# Shaping a minibinder against phosphatidylserine decarboxylase proenzyme

Target, phosphatidylserine decarboxylase proenzyme: MRRTLYRLMIELTNGRFTSYILRKFAQSRLSSIIIPSYAKVFQINQDEMEKGLKEYRTLHELFTRKLKEGKRSIDTDASSIVSPVDGVFADHGPIEETKTFDIKGKRYSIVDMLGNEERAQRYAGGTYMVIYLSPSHYHRIHSPLSGSVTERFVLGRKSYPVNAAGMEYGKEPLSKNYRSVTEVNSDGEHMALVKVGAMFVNSIELLHERDTVQKGEEMAYFTFGSTVVLLFEKDMIEVVQELKSGQELRLGEKIATRLAHK

Starting binder, 88 residues: SKKELFKALYEDSKKQMSRAYSLAERLDEVEDSGDEEEKEELERQADATIGRLRLNFFAAVFNFMEDINEEQSKVLHYFFHLFFSVSQ

The two are predicted to dock like this:
Amino acid sequence: MRRTLYRLMIELTNGRFTSYILRKFAQSRLSSIIIPSYAKVFQINQDEMEKGLKEYRTLHELFTRKLKEGKRSIDTDASSIVSPVDGVFADHGPIEETKTFDIKGKRYSIVDMLGNEERAQRYAGGTYMVIYLSPSHYHRIHSPLSGSVTERFVLGRKSYPVNAAGMEYGKEPLSKNYRSVTEVNSDGEHMALVKVGAMFVNSIELLHERDTVQKGEEMAYFTFGSTVVLLFEKDMIEVVQELKSGQELRLGEKIATRLAHK
Amino acid sequence: SKKELFKALYEDSKKQMSRAYSLAERLDEVEDSGDEEEKEELERQADATIGRLRLNFFAAVFNFMEDINEEQSKVLHYFFHLFFSVSQ
């Protein structure tokens, strides 16, 4: 699909009003007619689903499905930082001292992503990691580490796709799209979990597990075509060396090692 | 009838998609030439085409029926296949 046509097509679902209508439809019983074609088009792994496909009453219920017990294992090594989601690993790299990072030839400002300079300064010189969730993936989001939740906030109004094509042809989806940010303090160092929505965005936090989270604890869920951006402070982590762009990740698998400080 | 409405929505949506393809090609051509007046007119037409597609989708969603008929299902599946195509 050429760039101009793709950009016209993503405007079909972009914006607050269109997203609202799509969400209301996905939550309605009428959306059940789309469930079989959704499962077929995106090749949903039905064997691991908590319920059979016919037991979901709406697209929203299918998007936010739970899995059968034991289908995901959380790495128990005390130093491990785990994938918060099922997804495709997109990239990782340094956050520049200028509070930017580059991915797919595009530069992103973490000042824009987090909404202000004070929040962004914490992560200058740190590490970013980006994981894309396709519509086929399990969409619940779990904490990569244990700690205290220090902030939660929502930004953005856009719903550009966040897959590879949307990242290339969209208008800065990681910093313009609707996104929910959760910041966790783990032993004096912070991680930002940036949940970037796309079409049919319906991020809800698992509400108020107080001010603490355990590694692997369910925190939120996405619908349909979302991306997670993790931001870590300078010298906080070392990304697992074998991790490659395009690699499938399963929730709970080790993606980084927490560095010890002396 | 509502059946005829959904048939008309389906046909119009295909027509507007064909127009969107054509406009995208013309916009690519105008981008190379730098004719700003033509570019602005084409962009206005593209916005209107996308707007009409949105309204067709909303009409298919908001025309409630106790039982979904085959024609409404065709319109909804058409739009969701379009949505799926940009999400993969």
């Amino acid at each position: 699909m050429r760039r101009t046509l793709y950009r016209l097509m993503i405007e079909l679902t972009n914006g607050r009003f269109t997203s609202y209508i799509l969400r209301k439809f996905a939550q309605s019983r009428l959306s059940s007619i789309i469930i079989p074609s959704y499962a077929k088009v995106f090749q949903i792994n039905q064997d691991e689903m908590e319920k059979g496909l016919k037991e979901y009453r709406t697209l929203h219920e299918l998007f936010t499905r739970k899995l059968k017990e034991g289908k995901r294992s959380i790495d128990t090594d005390a130093s491990s930082i785990v994938s918060p989601v099922d997804g495709v690993f997109a990239d990782h790299g340094p956050i520049e001292e200028t509070k930017t990072f580059d991915i797919k030839g595009k530069r992103y400002s973490i000042v824009d992503m987090l909404g202000n300079e004070e929040r962004a300064q914490r992560y200058a010189g740190g590490t970013y990691m980006v994981i894309y969730l396709s519509p086929s993936h399990y969409h619940r989001i779990h904490s990569p580490l244990s700690g205290s939740v220090t902030e939660r906030f929502v930004l953005g109004r856009k719903s550009y796709p966040v897959n590879a094509a949307g990242m290339e042809y969209g208008k800065e989806p990681l910093s313009k799209n609707y996104r929910s940010v959760t910041e966790v303090n783990s032993d004096g160092e912070h991680m930002a979990l940036v949940k970037v929505g796309a079409m049919f965005v319906n991020s809800i936090e698992l509400l108020h597990e107080r001010d603490t989270v355990q590694k692997g604890e369910e925190m939120a869920y996405f619908t349909f075509g979302s991306t997670v951006v993790l931001l870590f402070e300078k010298d906080m982590i070392e990304v697992v060396q074998e991790l490659k762009s395009g690699q499938e990740l399963r929730l709970g698998e080790k993606i980084a090692t927490r560095l010890a400080h002396k | 009838s509502k059946k005829e409405l959904f048939k008309a929505l389906y046909e119009d949506s295909k027509k507007q998609m064909s127009r969107a393809y054509s406009l995208a090609e013309r916009l690519d051509e105008v981008e190379d030439s730098g004719d700003e007046e033509e570019k602005e007119e084409l962009e206005r037409q593209a916005d209107a085409t996308i707007g009409r597609l949105r309204l067709n989708f909303f009409a298919a969603v908001f025309n409630f029926m106790e039982d979904i008929n085959e024609e409404q299902s065709k319109v909804l599946h058409y739009f969701f296949h379009l949505f799926f195509s940009v999400s993969q």

The site is a mostly helical, hydrophobic surface. Binder helix 1 lies against target T4, L5 and M9, and helix 2 follows the target from L8 to F25. Helix 3 meets target I33 through F42, plus loop residues including N163, M199 and F224.

All structures here are computed, as is every verdict on whether a swap strengthens, weakens or maintains binding; nothing is measured. Each round modifies the reference, meaning the best design so far, and is compared with it.

## Helices 1 and 2 along the target's N-terminal stretch

Round 1. What does A24→K do in binder helix 1?

Result: Predicted affinity is far lower. A24 sits against target T4 and L5, whereas the lysine variant cannot be placed reliably. A long, charged side chain probably does not fit where a methyl group does.

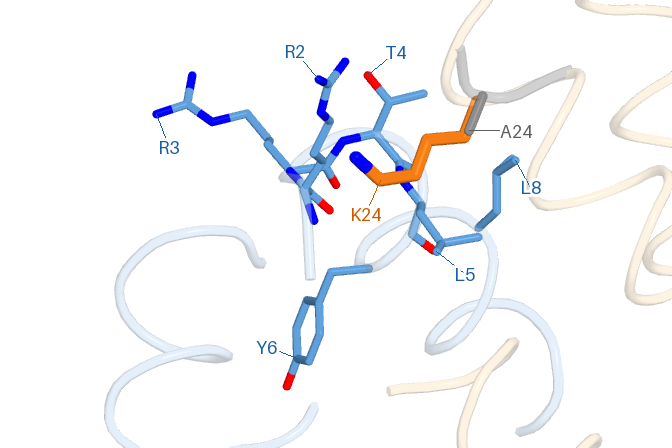
A24→K is overlaid on the earlier pose near target T4 and L5, with the old side chain gray, the new one orange and target residues blue. In every panel, a dashed line is a polar contact in that particular model; the text follows the consensus of the predictions, so the two can differ.

Round 2. One turn further along, how does D28→T fare?

Result: It comes out far behind in the prediction. Binder D28 forms a salt bridge with target R2 and a hydrogen bond to T4; with threonine, no dependable complex emerges. Threonine lacks the charge, and its hydroxyl may be too close to the backbone to reach T4.

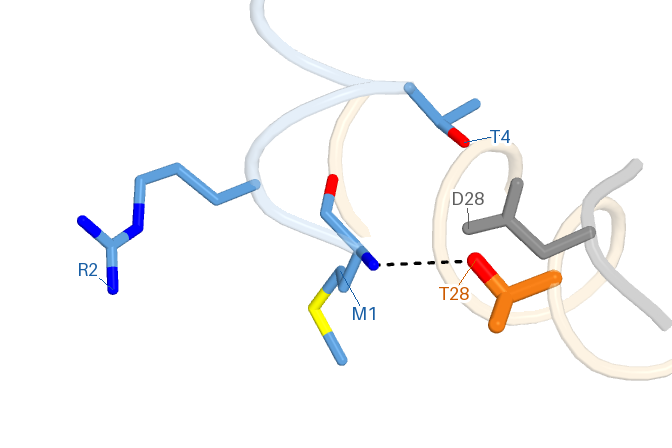
D28→T is shown beside target M1, R2 and T4.

Round 3. In helix 2, what follows from F58→L?

Result: Predicted affinity is much lower. Binder F58 rests on target F17, T18 and I21, but the leucine variant's position is uncertain. Leucine is also hydrophobic, so this patch seems to need the broad face of a ring.

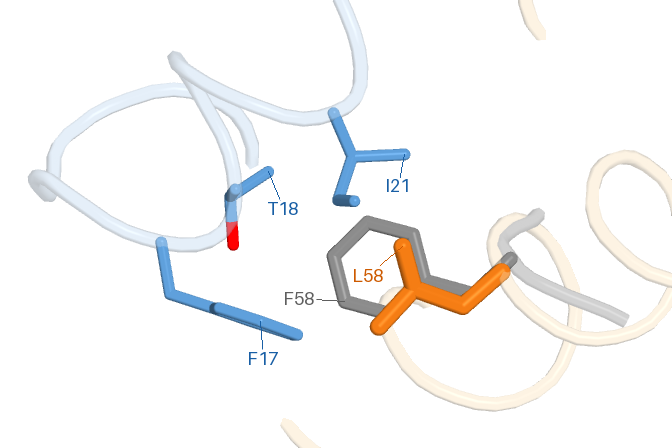
F58→L appears with target F17, T18 and I21.

Round 4. Back in helix 1, what is the effect of A20→L?

Result: Predicted affinity is higher, and L20 enters the reference. Alanine only grazes target L5 and L8, while leucine settles against L8, plausibly filling a hydrophobic gap. Elsewhere, binder L53 meets target L12, binder V86 meets target M1, and binder R54 adds a hydrogen bond to the target's N14 backbone.

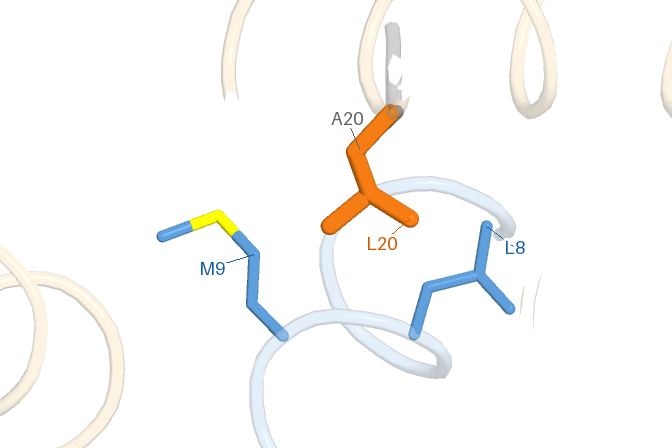
A20→L is drawn next to target L8 and M9.

## Aromatic contacts on helices 2 and 3

Round 5. How do F58→Y and, in helix 3, H81→K perform together?

Result: The pair comes out ahead in the prediction, and both are carried forward. Binder Y58 keeps the ring's contacts with target F17, T18 and I21 and adds a hydrogen bond to T18. Binder L20 also picks up target L5, while L53 lets go of target L12. Position 81 has no lasting contact before or after, so the hydrogen bond is a tempting explanation, but neither swap is tested alone.

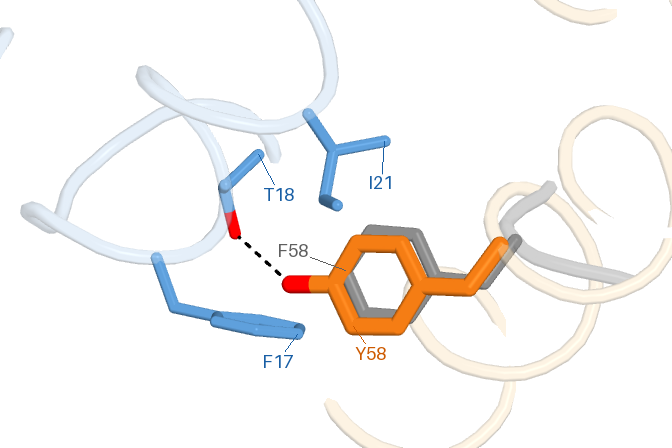
F58→Y is shown against target F17, T18 and I21.

Round 6. What happens with the same ring change in helix 3, F80→Y?

Result: Predicted affinity is far lower. Like phenylalanine, binder Y80 touches target F25 and I34, and it also reaches L59. Among shifts elsewhere, binder Y58 stops packing against target T18, and binder F84 loses target V41. The contacts do not clearly explain so large a drop; burying a hydroxyl without a partner among nonpolar residues may be the cost.

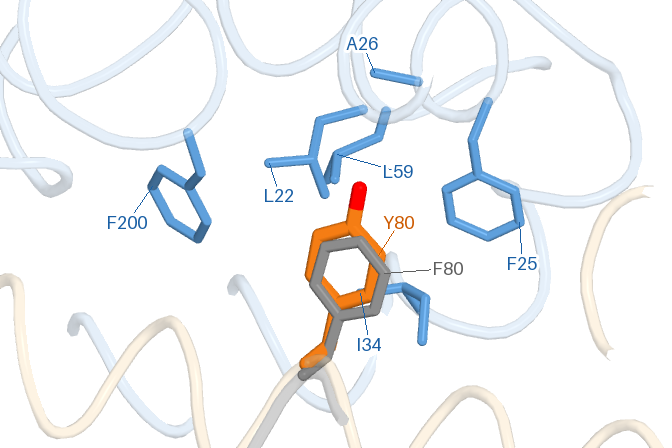
F80→Y is surrounded by target residues including F25, I34 and L59.

## The face of helix 1

Round 7. How does L20→F compare with the reference?

Result: It finishes far behind in the prediction. Binder L20 contacts target L5 and L8, and the phenylalanine variant has no trustworthy placement. Taken with round 4, this suggests a space that alanine underfills and a rigid ring overfills.

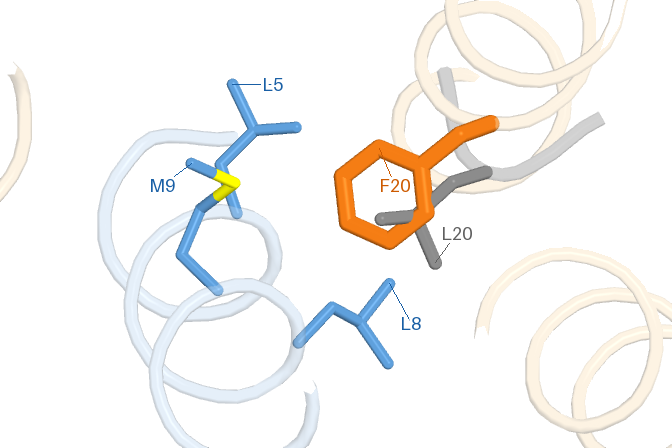
L20→F appears near target L5, L8 and M9.

Round 8. What does a nonpolar swap at position 24, A24→I, give?

Result: Predicted affinity is much lower. Alanine's fit against target T4 and L5 gives way to an unresolved binding mode. Since isoleucine and lysine both fare badly, size is a likelier cause than charge alone.

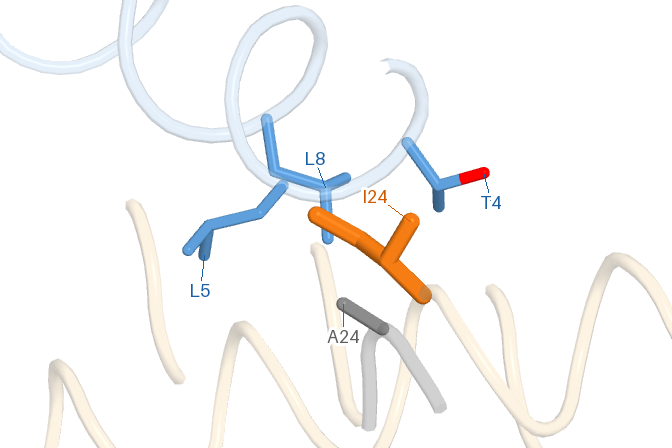
A24→I is superimposed on the earlier pose beside target T4, L5 and L8.

## Helix 3, the loop before it and helix 1

Round 9. What comes of pairing F64→W in the loop with F84→M in helix 3?

Result: Predicted affinity is lower. Binder W64 touches target L30, where F64 has no persistent contact in the reference. Binder M84 keeps target F42 and gains M199 and F224, but gives up the ring's contacts with I34, Y38 and V41. Binder L82 also loses target M9. The lost packing may outweigh the gains, though the two swaps cannot be separated.

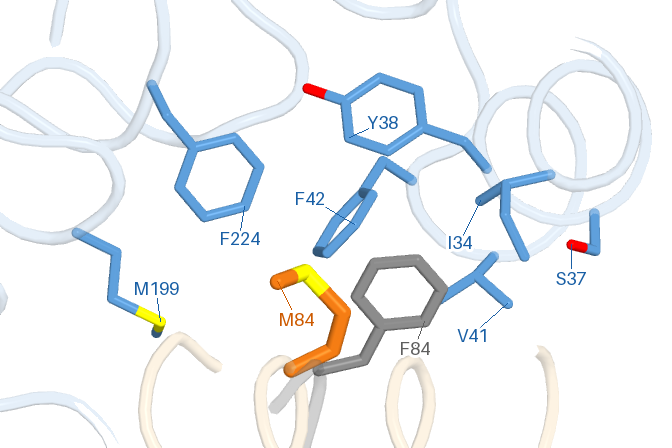
F84→M is drawn with target residues including I34, Y38, V41, F42, M199 and F224.

Round 10. In helix 1, where does L20→F combined with Y21→F land?

Result: Far behind in the prediction. Binder L20 and Y21 both lean on target L5, with L20 also on L8, and the double variant yields no convincing arrangement. L20→F causes a large drop by itself, so this says little about Y21's hydroxyl.

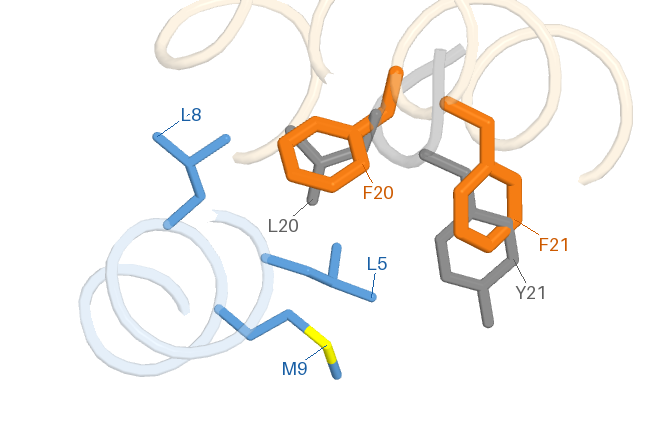
L20→F and Y21→F are laid onto the earlier pose near target L5, L8 and M9.

Round 11. At the end of helix 3, what does S87→Y do?

Result: Predicted affinity is higher, and Y87 joins the reference. Serine touches target F42 and hydrogen-bonds through its backbone to N163. Tyrosine loses that bond but keeps F42 and spreads across target P135, P161, A198, M199 and F224. Covering this largely nonpolar loop surface probably repays the loss. A salt bridge from binder E43 to target R7 also disappears, suggesting it is dispensable.

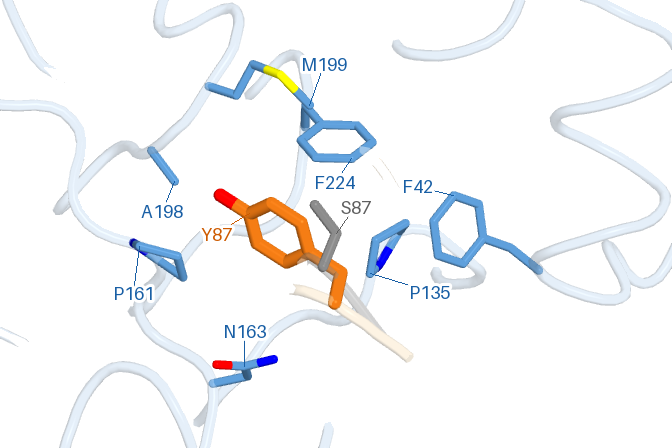
S87→Y is shown among target F42, P135, P161, N163, A198, M199 and F224.

Round 12. How does A24→F in helix 1 fare alongside F64→Y in the loop?

Result: The pair comes out far behind in the prediction. Binder A24 nestles against target T4 and L5, while F64 only brushes target L30; the variant's contacts cannot be assigned reliably. Crowding at position 24 would match rounds 1 and 8, although F64→Y may contribute.

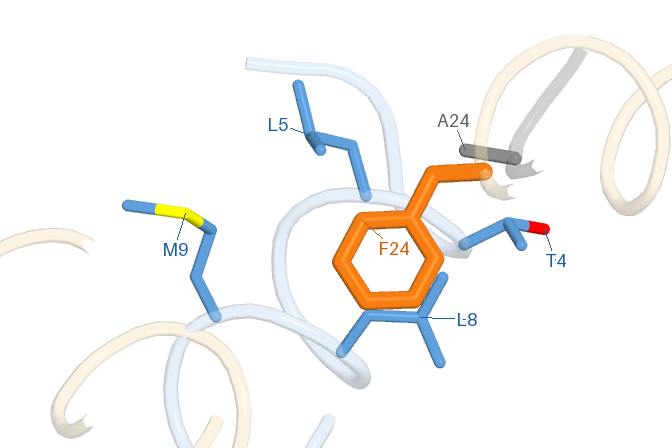
A24→F is overlaid on the earlier pose with target T4, L5, L8 and M9.

## Charged side chains on helices 1 and 2

Round 13. What is the effect of E25→D in helix 1?

Result: Predicted affinity is about unchanged, and the reference keeps E25. Neither side chain holds a contact with the target, and the charge is the same, which probably explains the indifference.

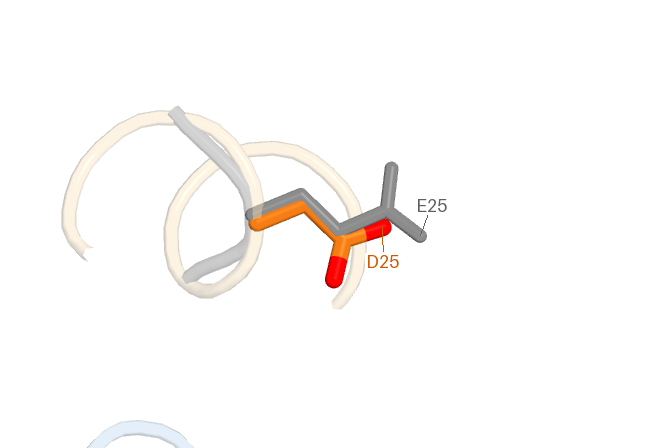
E25→D is shown with no target residue near enough to draw.

Round 14. In helix 2, what follows from R54→I?

Result: Predicted affinity is far lower. Binder R54 hydrogen-bonds to the backbone of target E11, L12 and N14, whereas the isoleucine variant has no well-defined position on the target. Isoleucine's side chain cannot donate hydrogen bonds, so the swap probably removes a polar anchor.

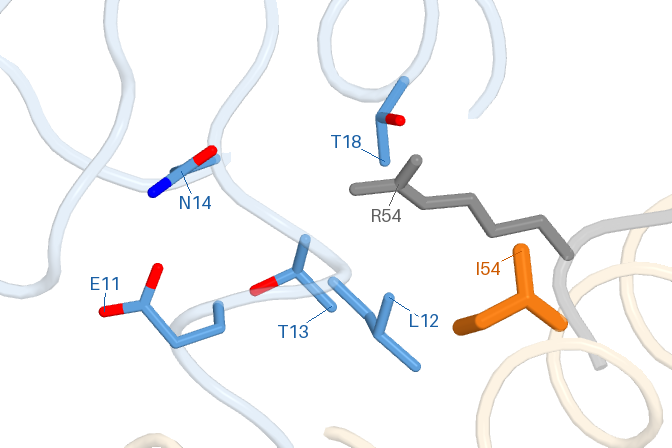
R54→I appears beside target E11, L12, T13, N14 and T18.

## The whole interface

The best design carries A20→L, F58→Y, H81→K and S87→Y, and its predicted affinity is far higher than that of the start.

Its sequence: SKKELFKALYEDSKKQMSRLYSLAERLDEVEDSGDEEEKEELERQADATIGRLRLNFYAAVFNFMEDINEEQSKVLHYFFKLFFSVYQ

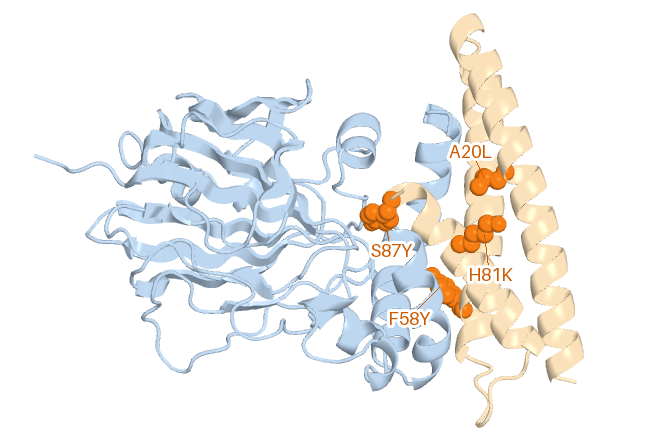
The final complex shows the target in pale blue and the binder in pale orange, with side chains that differ from the start as orange spheres.

The predictions favor a broad hydrophobic face with carefully sized side chains. On binder helix 1, that means leucine at 20 against target L8 and a small residue, alanine, at 24 against T4 and L5. They favor rings elsewhere: tyrosine at 58 beside target T18, phenylalanine at 80 against target F25 and I34, tyrosine at 87 over the target's loops and, less certainly, phenylalanine at 84.

They also favor keeping binder D28, which hydrogen-bonds to target T4, and binder R54, which holds the target's backbone. The changes they argue against are extra bulk at 24, a ring at 20, loss of the ring at 58, a hydroxyl at 80 and removal of either polar anchor.